# Substitutions in a minibinder against the RCK C-terminal domain of APJL_0985

The target is the RCK C-terminal domain of the putative transport protein APJL_0985 from Actinobacillus pleuropneumoniae serotype 3.

Target sequence: ADVSVSTRGTIFRSERAVVTNENVFGKKIRHLMLKGKYEVVISRLNRAGVELIPNGEMALQFGDVLNLVGRQEDIETVRAIIGD

Starting binder sequence: SERDKIARRTIKKLEKQLAKAQKRLEKLEKIGDPKNDEEIDYLYQLIDFLQDSITFHKIWLADPNDLPEEDVKEILNYYKRKIDEILERIKKLN

In silico complex, binder last:
Amino acid sequence: ADVSVSTRGTIFRSERAVVTNENVFGKKIRHLMLKGKYEVVISRLNRAGVELIPNGEMALQFGDVLNLVGRQEDIETVRAIIGD
Amino acid sequence: SERDKIARRTIKKLEKQLAKAQKRLEKLEKIGDPKNDEEIDYLYQLIDFLQDSITFHKIWLADPNDLPEEDVKEILNYYKRKIDEILERIKKLN
Repeated sequence: ADVSVSTRGTIFRSERAVVTNENVFGKKIRHLMLKGKYEVVISRLNRAGVELIPNGEMALQFGDVLNLVGRQEDIETVRAIIGD
Repeated sequence: SERDKIARRTIKKLEKQLAKAQKRLEKLEKIGDPKNDEEIDYLYQLIDFLQDSITFHKIWLADPNDLPEEDVKEILNYYKRKIDEILERIKKLN
């Protein structure tokens, strides 16, 4: 899996994170309140081996593997929310 | 670059669509008529896809060379398909 990719002067990362925080189990992605506050997108979701492009209506489950694309500090914020 | 110009133009289009959808949603929620519930649900989905697409384009614009191009195309095409599909469903409701 990719650790990070950098460019001159701006660092955006593509990182994987696993959903382990029981406080977000069953919550829809759009209810995590990430929009408009953070420069991060969940570009992929792997659930039980099935790779999906997620949307805000999908509810998170234990063990979901998310691909997070965005600024490093915002990725770390999302990790804290989902428990990784 | 030409990619940068296309991305910037697309962001502007998406931001206009987002503003329109948010205004429509606000109007329908203020009315509170249950017959608009299906359109309200579509508007929530539309806003979500528009916001994701805008954010992804902005990331791509800021970091044009570090994301696999085929992956970017797949994701952006997915967002475009979903946005277009939802707009068509809303059009048919009205």

All structures and binding outcomes described here are computational predictions, not measurements.

## Candidate 1

Changing the binder's D to E at position 48 is expected to hurt binding severely. In the starting design, D48 on helix 2 forms a salt bridge with target K35 and a hydrogen bond to the backbone of target G56. The variant cannot be placed reliably on the target. Glutamate keeps the charge but is one methylene longer, which suggests that reach matters here.

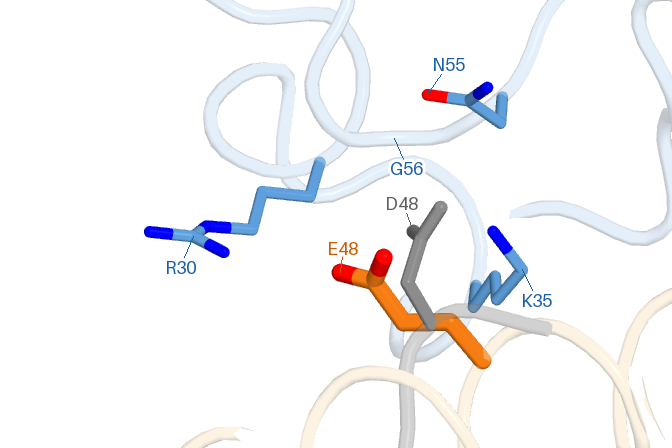
D to E at binder position 48, with the old side chain in gray, the new one in orange and target R30, K35, N55 and G56 in blue. These views use one predicted model apiece and draw its polar contacts as dashes; the text follows the consensus of the predictions, so the two can differ.

## Candidate 2

The substitution Y to F at position 78 is expected to hurt. Binder Y78, on helix 3, lies against target I53 and hydrogen-bonds to its backbone. Phenylalanine retains the ring without the hydroxyl, so the loss of a polar group may be responsible, although there is no dependable model of the new complex.

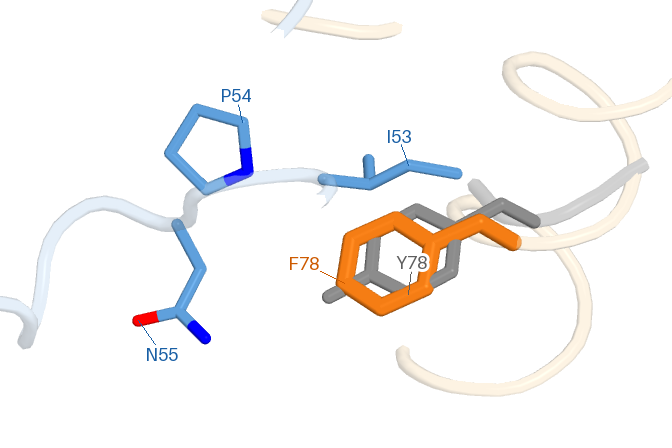
Y to F at binder position 78, beside target I53, P54 and N55.

## Candidate 3

With D to N at position 48, predicted binding falls below that of the running best, still the starting design. Asparagine is about the size of aspartate but is neutral and cannot form the salt bridge with target K35. The variant's placement is uncertain, but together with candidate 1 it suggests that both charge and length count.

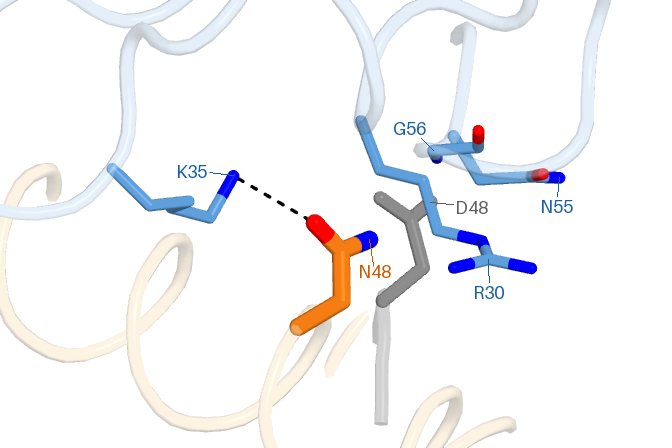
D to N at binder position 48, with target R30, K35, N55 and G56.

## Candidate 4

Substituting Y to P at position 78 is expected to hurt. Proline cannot donate the hydrogen bond that tyrosine makes to the backbone of target I53, and it tends to distort helices. Either effect could contribute, but the bound arrangement is too uncertain to tell them apart.

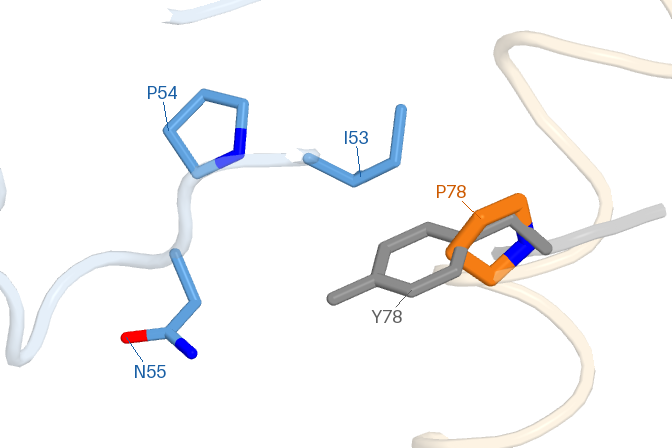
Target I53, P54 and N55 around the substitution Y to P at binder position 78.

## Candidate 5

F to I at position 56 is expected to hurt considerably. Binder F56, on helix 2, rests on V41 and S43 in a strand of the target. Isoleucine is also hydrophobic, but it is smaller and branches next to the backbone, a shape that may suit this site poorly. No trustworthy binding geometry emerges for the variant.

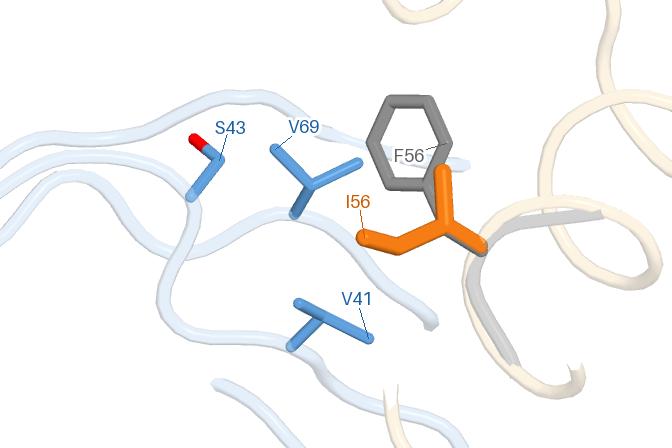
F to I at binder position 56, with the variant laid onto the earlier design's pose near target V41, S43 and V69.

## Candidate 6

For D to K at position 52, the prediction is a large loss of binding. Binder D52 sits one helical turn from D48 and also forms a salt bridge with target K35. Lysine would put a positive charge opposite another, so repulsion is a plausible cause, though the new contacts cannot be assigned with confidence.

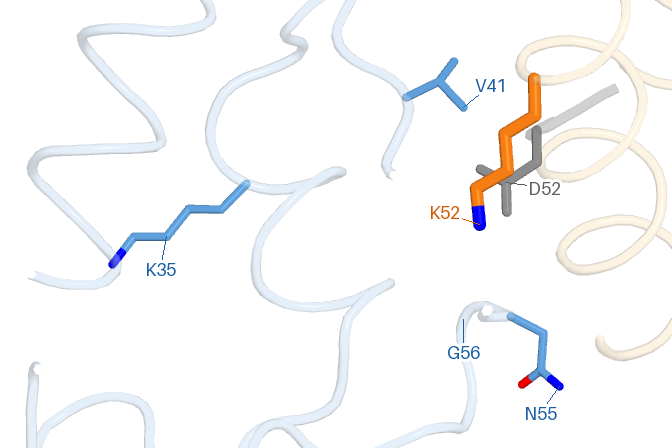
D to K at binder position 52, shown with target K35, V41, N55 and G56.

## Candidate 7

The change from T to L at position 55 is expected to help, and this candidate becomes the running best. On helix 2, threonine contacts only target V41, whereas leucine extends across target E39, V40 and V41. Elsewhere, binder I75 gains contact with target S43, and binder Y79 hydrogen-bonds to the backbone of target P54. The larger nonpolar side chain probably buries more of the valine-rich patch, and the helix 3 contacts may add to the gain.

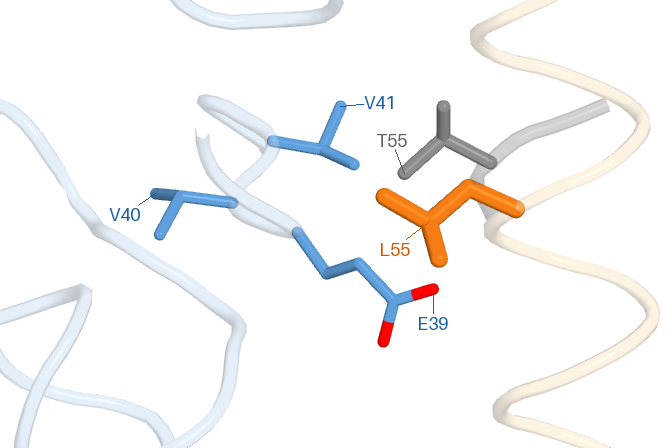
T to L at binder position 55, next to target E39, V40 and V41.

## Candidate 8

Added to L55, F to I at position 49 is expected to help greatly, and it is carried forward in the new running best. Binder F49, on helix 2, leans on target N55, while isoleucine only grazes it.

Other contacts rearrange. Binder F56 trades target S43 for V69, binder Y78 regains its hydrogen bond to the backbone of target I53, and the helix 3 contacts gained in candidate 7 disappear. Removing a bulky ring beside a polar target loop may let the binder settle more favorably, but the contacts alone do not explain the size of the gain.

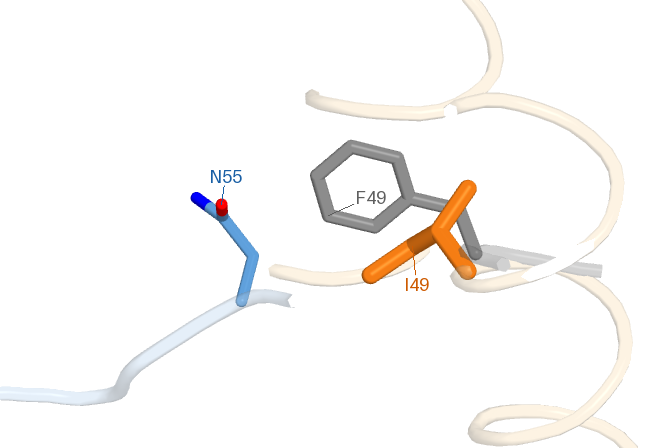
F to I at binder position 49, with target N55.

## Candidate 9

D to Y at position 48 is expected to hurt badly. In the running best, binder D48 touches target R30 as well as pairing with K35 and the G56 backbone. Tyrosine lies against target I29, R30 and G56 but makes neither polar interaction. Binder F56 also loses target V69, and binder Y78 loses its hydrogen bond to target I53. Added packing apparently cannot replace a short carboxylate here.

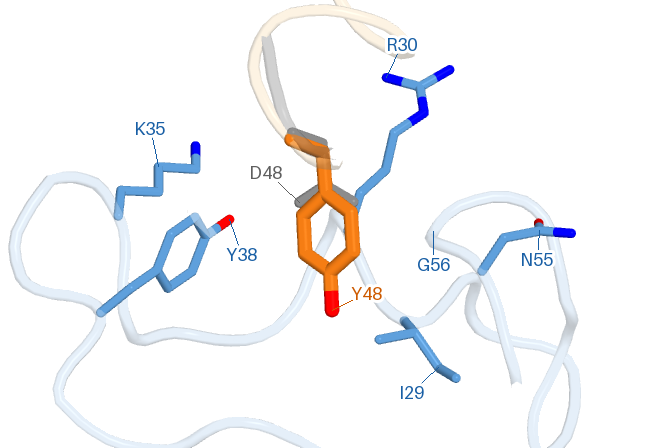
D to Y at binder position 48, among target I29, R30, K35, Y38, N55 and G56.

## Candidate 10

Changing K to T at position 82 is expected to make little difference, and the running best stands. Binder K82, on helix 3, only brushes target N55, and threonine has no persistent target contact. The contact between binder F56 and target V69 is also lost, at no evident cost. Position 82 appears peripheral.

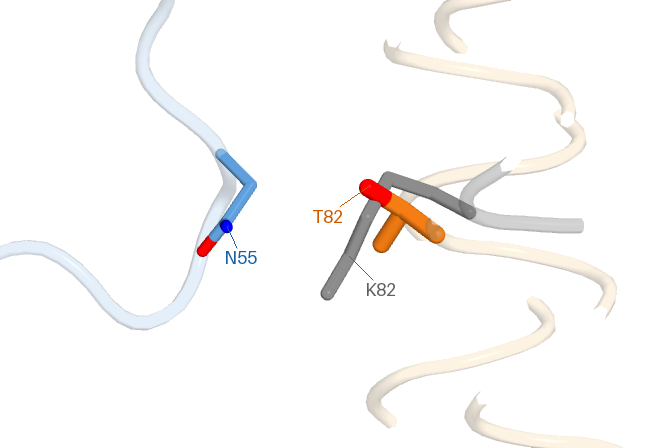
K to T at binder position 82, near target N55.

## Candidate 11

Together, Y to W at position 44 and D to W at position 71 are expected to hurt severely. Either aromatic residue at binder position 44 makes only marginal contact with target R30. On helix 3, binder W71 rests against target R44 in place of the former salt bridge.

The binder also shifts, losing the F56 contact with target V69 and the Y78 hydrogen bond to target I53. The added bulk may displace it, but neither substitution can be blamed individually.

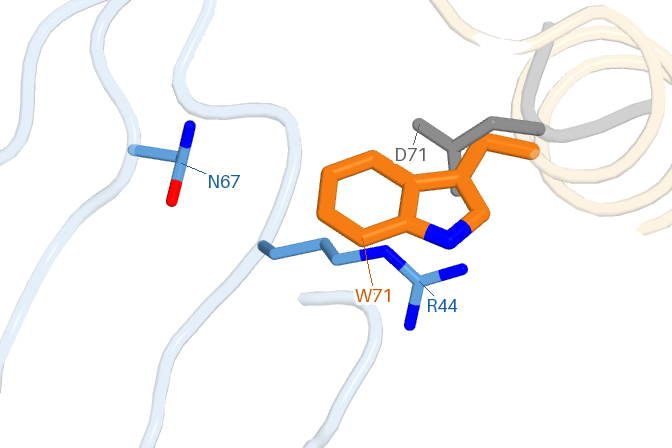
D to W at binder position 71, with target R44 and N67.

## Candidate 12

The pair F to L at position 56 and D to V at position 66 is expected to help, and both join I49 and L55 in the running best. Binder F56 contacts target V41 and V69, whereas leucine just reaches V41. In the loop between helices 2 and 3, binder D66 skims target F12 and R13, while valine nestles against F12, R13 and V69. Binder I75 also recovers its contact with target S43.

Better nonpolar coverage around target F12 may outweigh the reduced contact at position 56, although the separate contributions are unknown. Unlike the isoleucine of candidate 5, leucine branches farther from the backbone and suits helices well, but the surrounding sequence also differs.

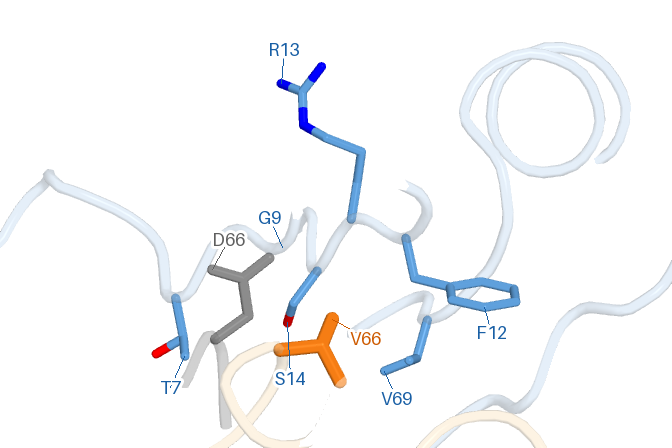
D to V at binder position 66, with target T7, G9, F12, R13, S14 and V69.

## Candidate 13

Combining Y to E at position 44 with D to S at position 63 leaves predicted binding about the same, and neither is kept. Binder E44 forms a salt bridge with target R30, which tyrosine hardly reaches. At loop position 63, both aspartate and serine sit against target F12. The new charge pair brings no evident net benefit, perhaps because water competes for it.

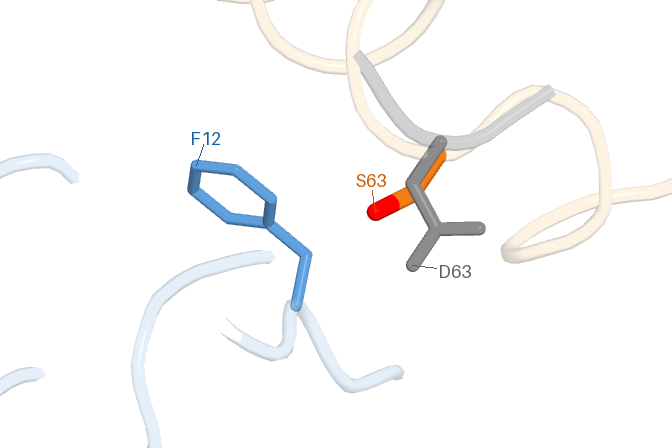
D to S at binder position 63 beside target F12, with the old binder laid onto the new pose.

## Candidate 14

D to A at position 71 is expected neither to help nor to hurt, so binder D71 stays. Alanine gives up the salt bridge with target R44 and retains only a glancing contact. That bridge therefore seems dispensable here, which suggests that its loss alone does not account for candidate 11.

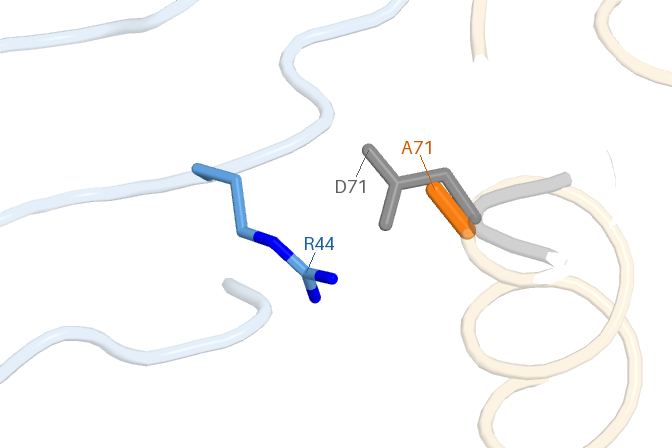
D to A at binder position 71, opposite target R44.

## Candidate 15

The substitution I to Y at position 59 is expected to hurt. Binder I59, on helix 2, contacts target F12 and V69. Tyrosine keeps both, reaches target G70 and hydrogen-bonds to the backbone of target E39. However, binder L55 loses target V40, and binder V66 loses target R13 and V69. The larger ring seems to gain its contacts at the expense of its neighbors' packing.

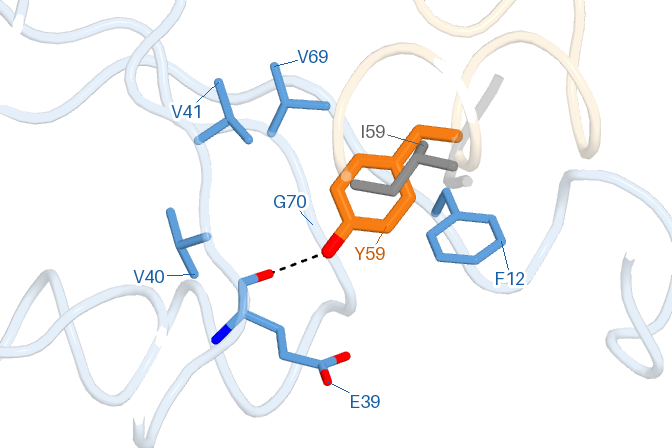
I to Y at binder position 59, with target F12, E39, V40, V41, V69 and G70.

## Candidate 16

With D to S at position 41, no appreciable change is expected, and the running best is retained. Binder D41, on helix 2, forms a salt bridge with target R30 but also lies near the negatively charged target E57. Serine makes no lasting contact with the target. Removing an attraction and a repulsion together may roughly cancel out.

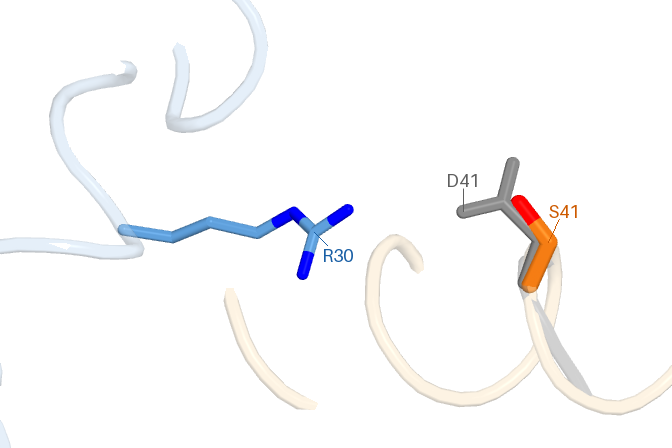
D to S at binder position 41, shown with target R30.

## Candidate 17

D to T at position 52 and E to M at position 74 are jointly expected to have little effect, and they are not carried forward. Binder T52 replaces the salt bridge to target K35 with a hydrogen bond and packing. On helix 3, binder M74 keeps glutamate's contact with target I53 but loses its salt bridge to target R44. Unless the two effects offset each other, position 52 accepts a neutral polar partner for target K35, in contrast to the positive lysine of candidate 6.

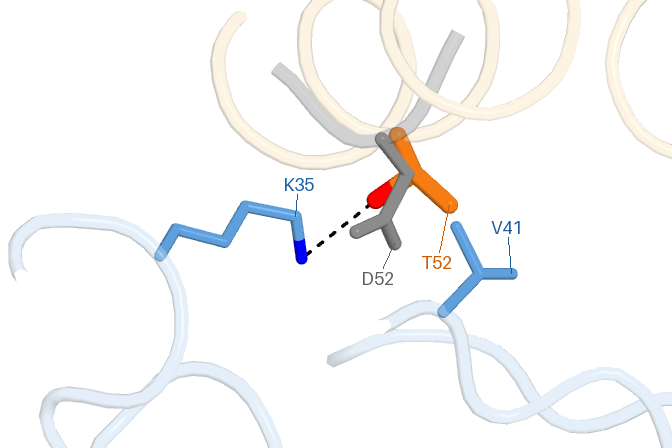
D to T at binder position 52, beside target K35 and V41.

## Candidate 18

Changing Y to S at position 78 is expected to be roughly neutral, and tyrosine remains. In the running best, binder Y78 touches target I53 and hydrogen-bonds to target N55; serine keeps only the I53 contact.

The contacts do not explain why serine is tolerated when phenylalanine and proline are expected to hurt. Serine does share tyrosine's hydroxyl, but the other two are substitutions in the starting design, which may depend more heavily on this position.

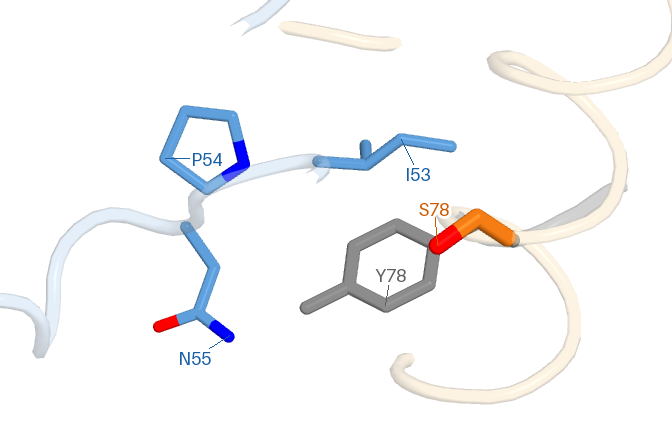
Y to S at binder position 78, with target I53, P54 and N55.

## Candidate 19

E to Q at position 74 is expected to leave binding essentially unchanged and is not adopted. Glutamine exchanges the salt bridge with target R44 for a hydrogen bond and no longer rests on target I53. As in candidates 14 and 17, a single charge pair with target R44 appears expendable, possibly because the other acidic binder residue remains.

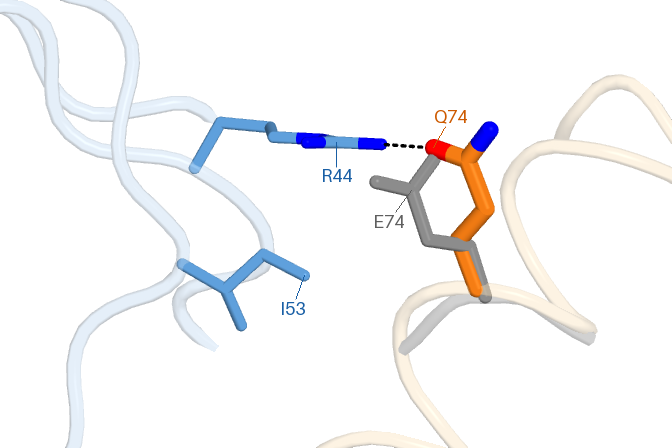
E to Q at binder position 74, near target R44 and I53.

## The final design and what the target favors

The best design overall is candidate 12, which is predicted to bind far better than the start and has a confidently modelled interface. It carries F to I at position 49, T to L at position 55, F to L at position 56 and D to V at position 66.

Final binder sequence: SERDKIARRTIKKLEKQLAKAQKRLEKLEKIGDPKNDEEIDYLYQLIDILQDSILLHKIWLADPNVLPEEDVKEILNYYKRKIDEILERIKKLN

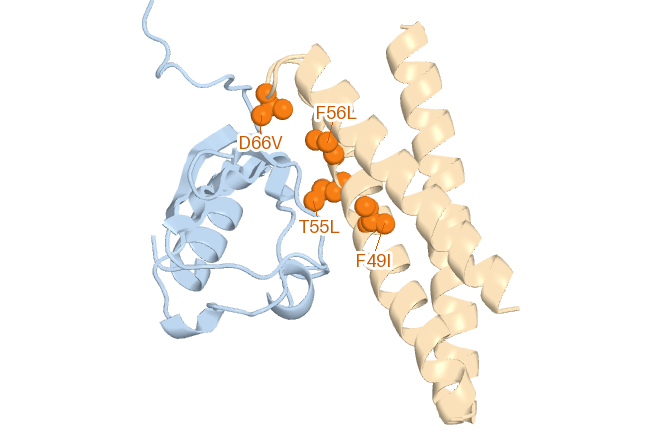
The whole final complex, with the target in pale blue, the binder in pale orange and the side chains that differ from the start as orange spheres.

The predictions favor a precise polar anchor on binder helix 2. Position 48 calls for aspartate, which engages target K35 and the G56 backbone; glutamate, asparagine and tyrosine are all expected to hurt. Binder position 52 should also complement target K35, with aspartate or possibly threonine, and a positive charge there is best avoided.

Beside this anchor, the predictions favor medium-sized aliphatic side chains. Binder L55 covers target E39, V40 and V41, while binder I59 and V66 share the surface around target F12 and V69. The support for V66 comes only in combination with L56. At binder position 49, facing target N55, isoleucine is strongly preferred to phenylalanine despite making less contact. The predictions disfavor isoleucine at binder position 56, tyrosine at 59, and tryptophans at 44 and 71 together.

Binder helix 3 covers target S43, R44 and I53 and appears more permissive in the improved design. Either salt bridge to target R44 can be given up individually, and position 78 accepts tyrosine or serine, although phenylalanine and proline are disfavored there in the starting design. Adding or removing a salt bridge to target R30 brings little predicted change. Overall, the predictions favor preserving the polar contacts around target K35 and fitting the neighboring nonpolar surface without excess bulk.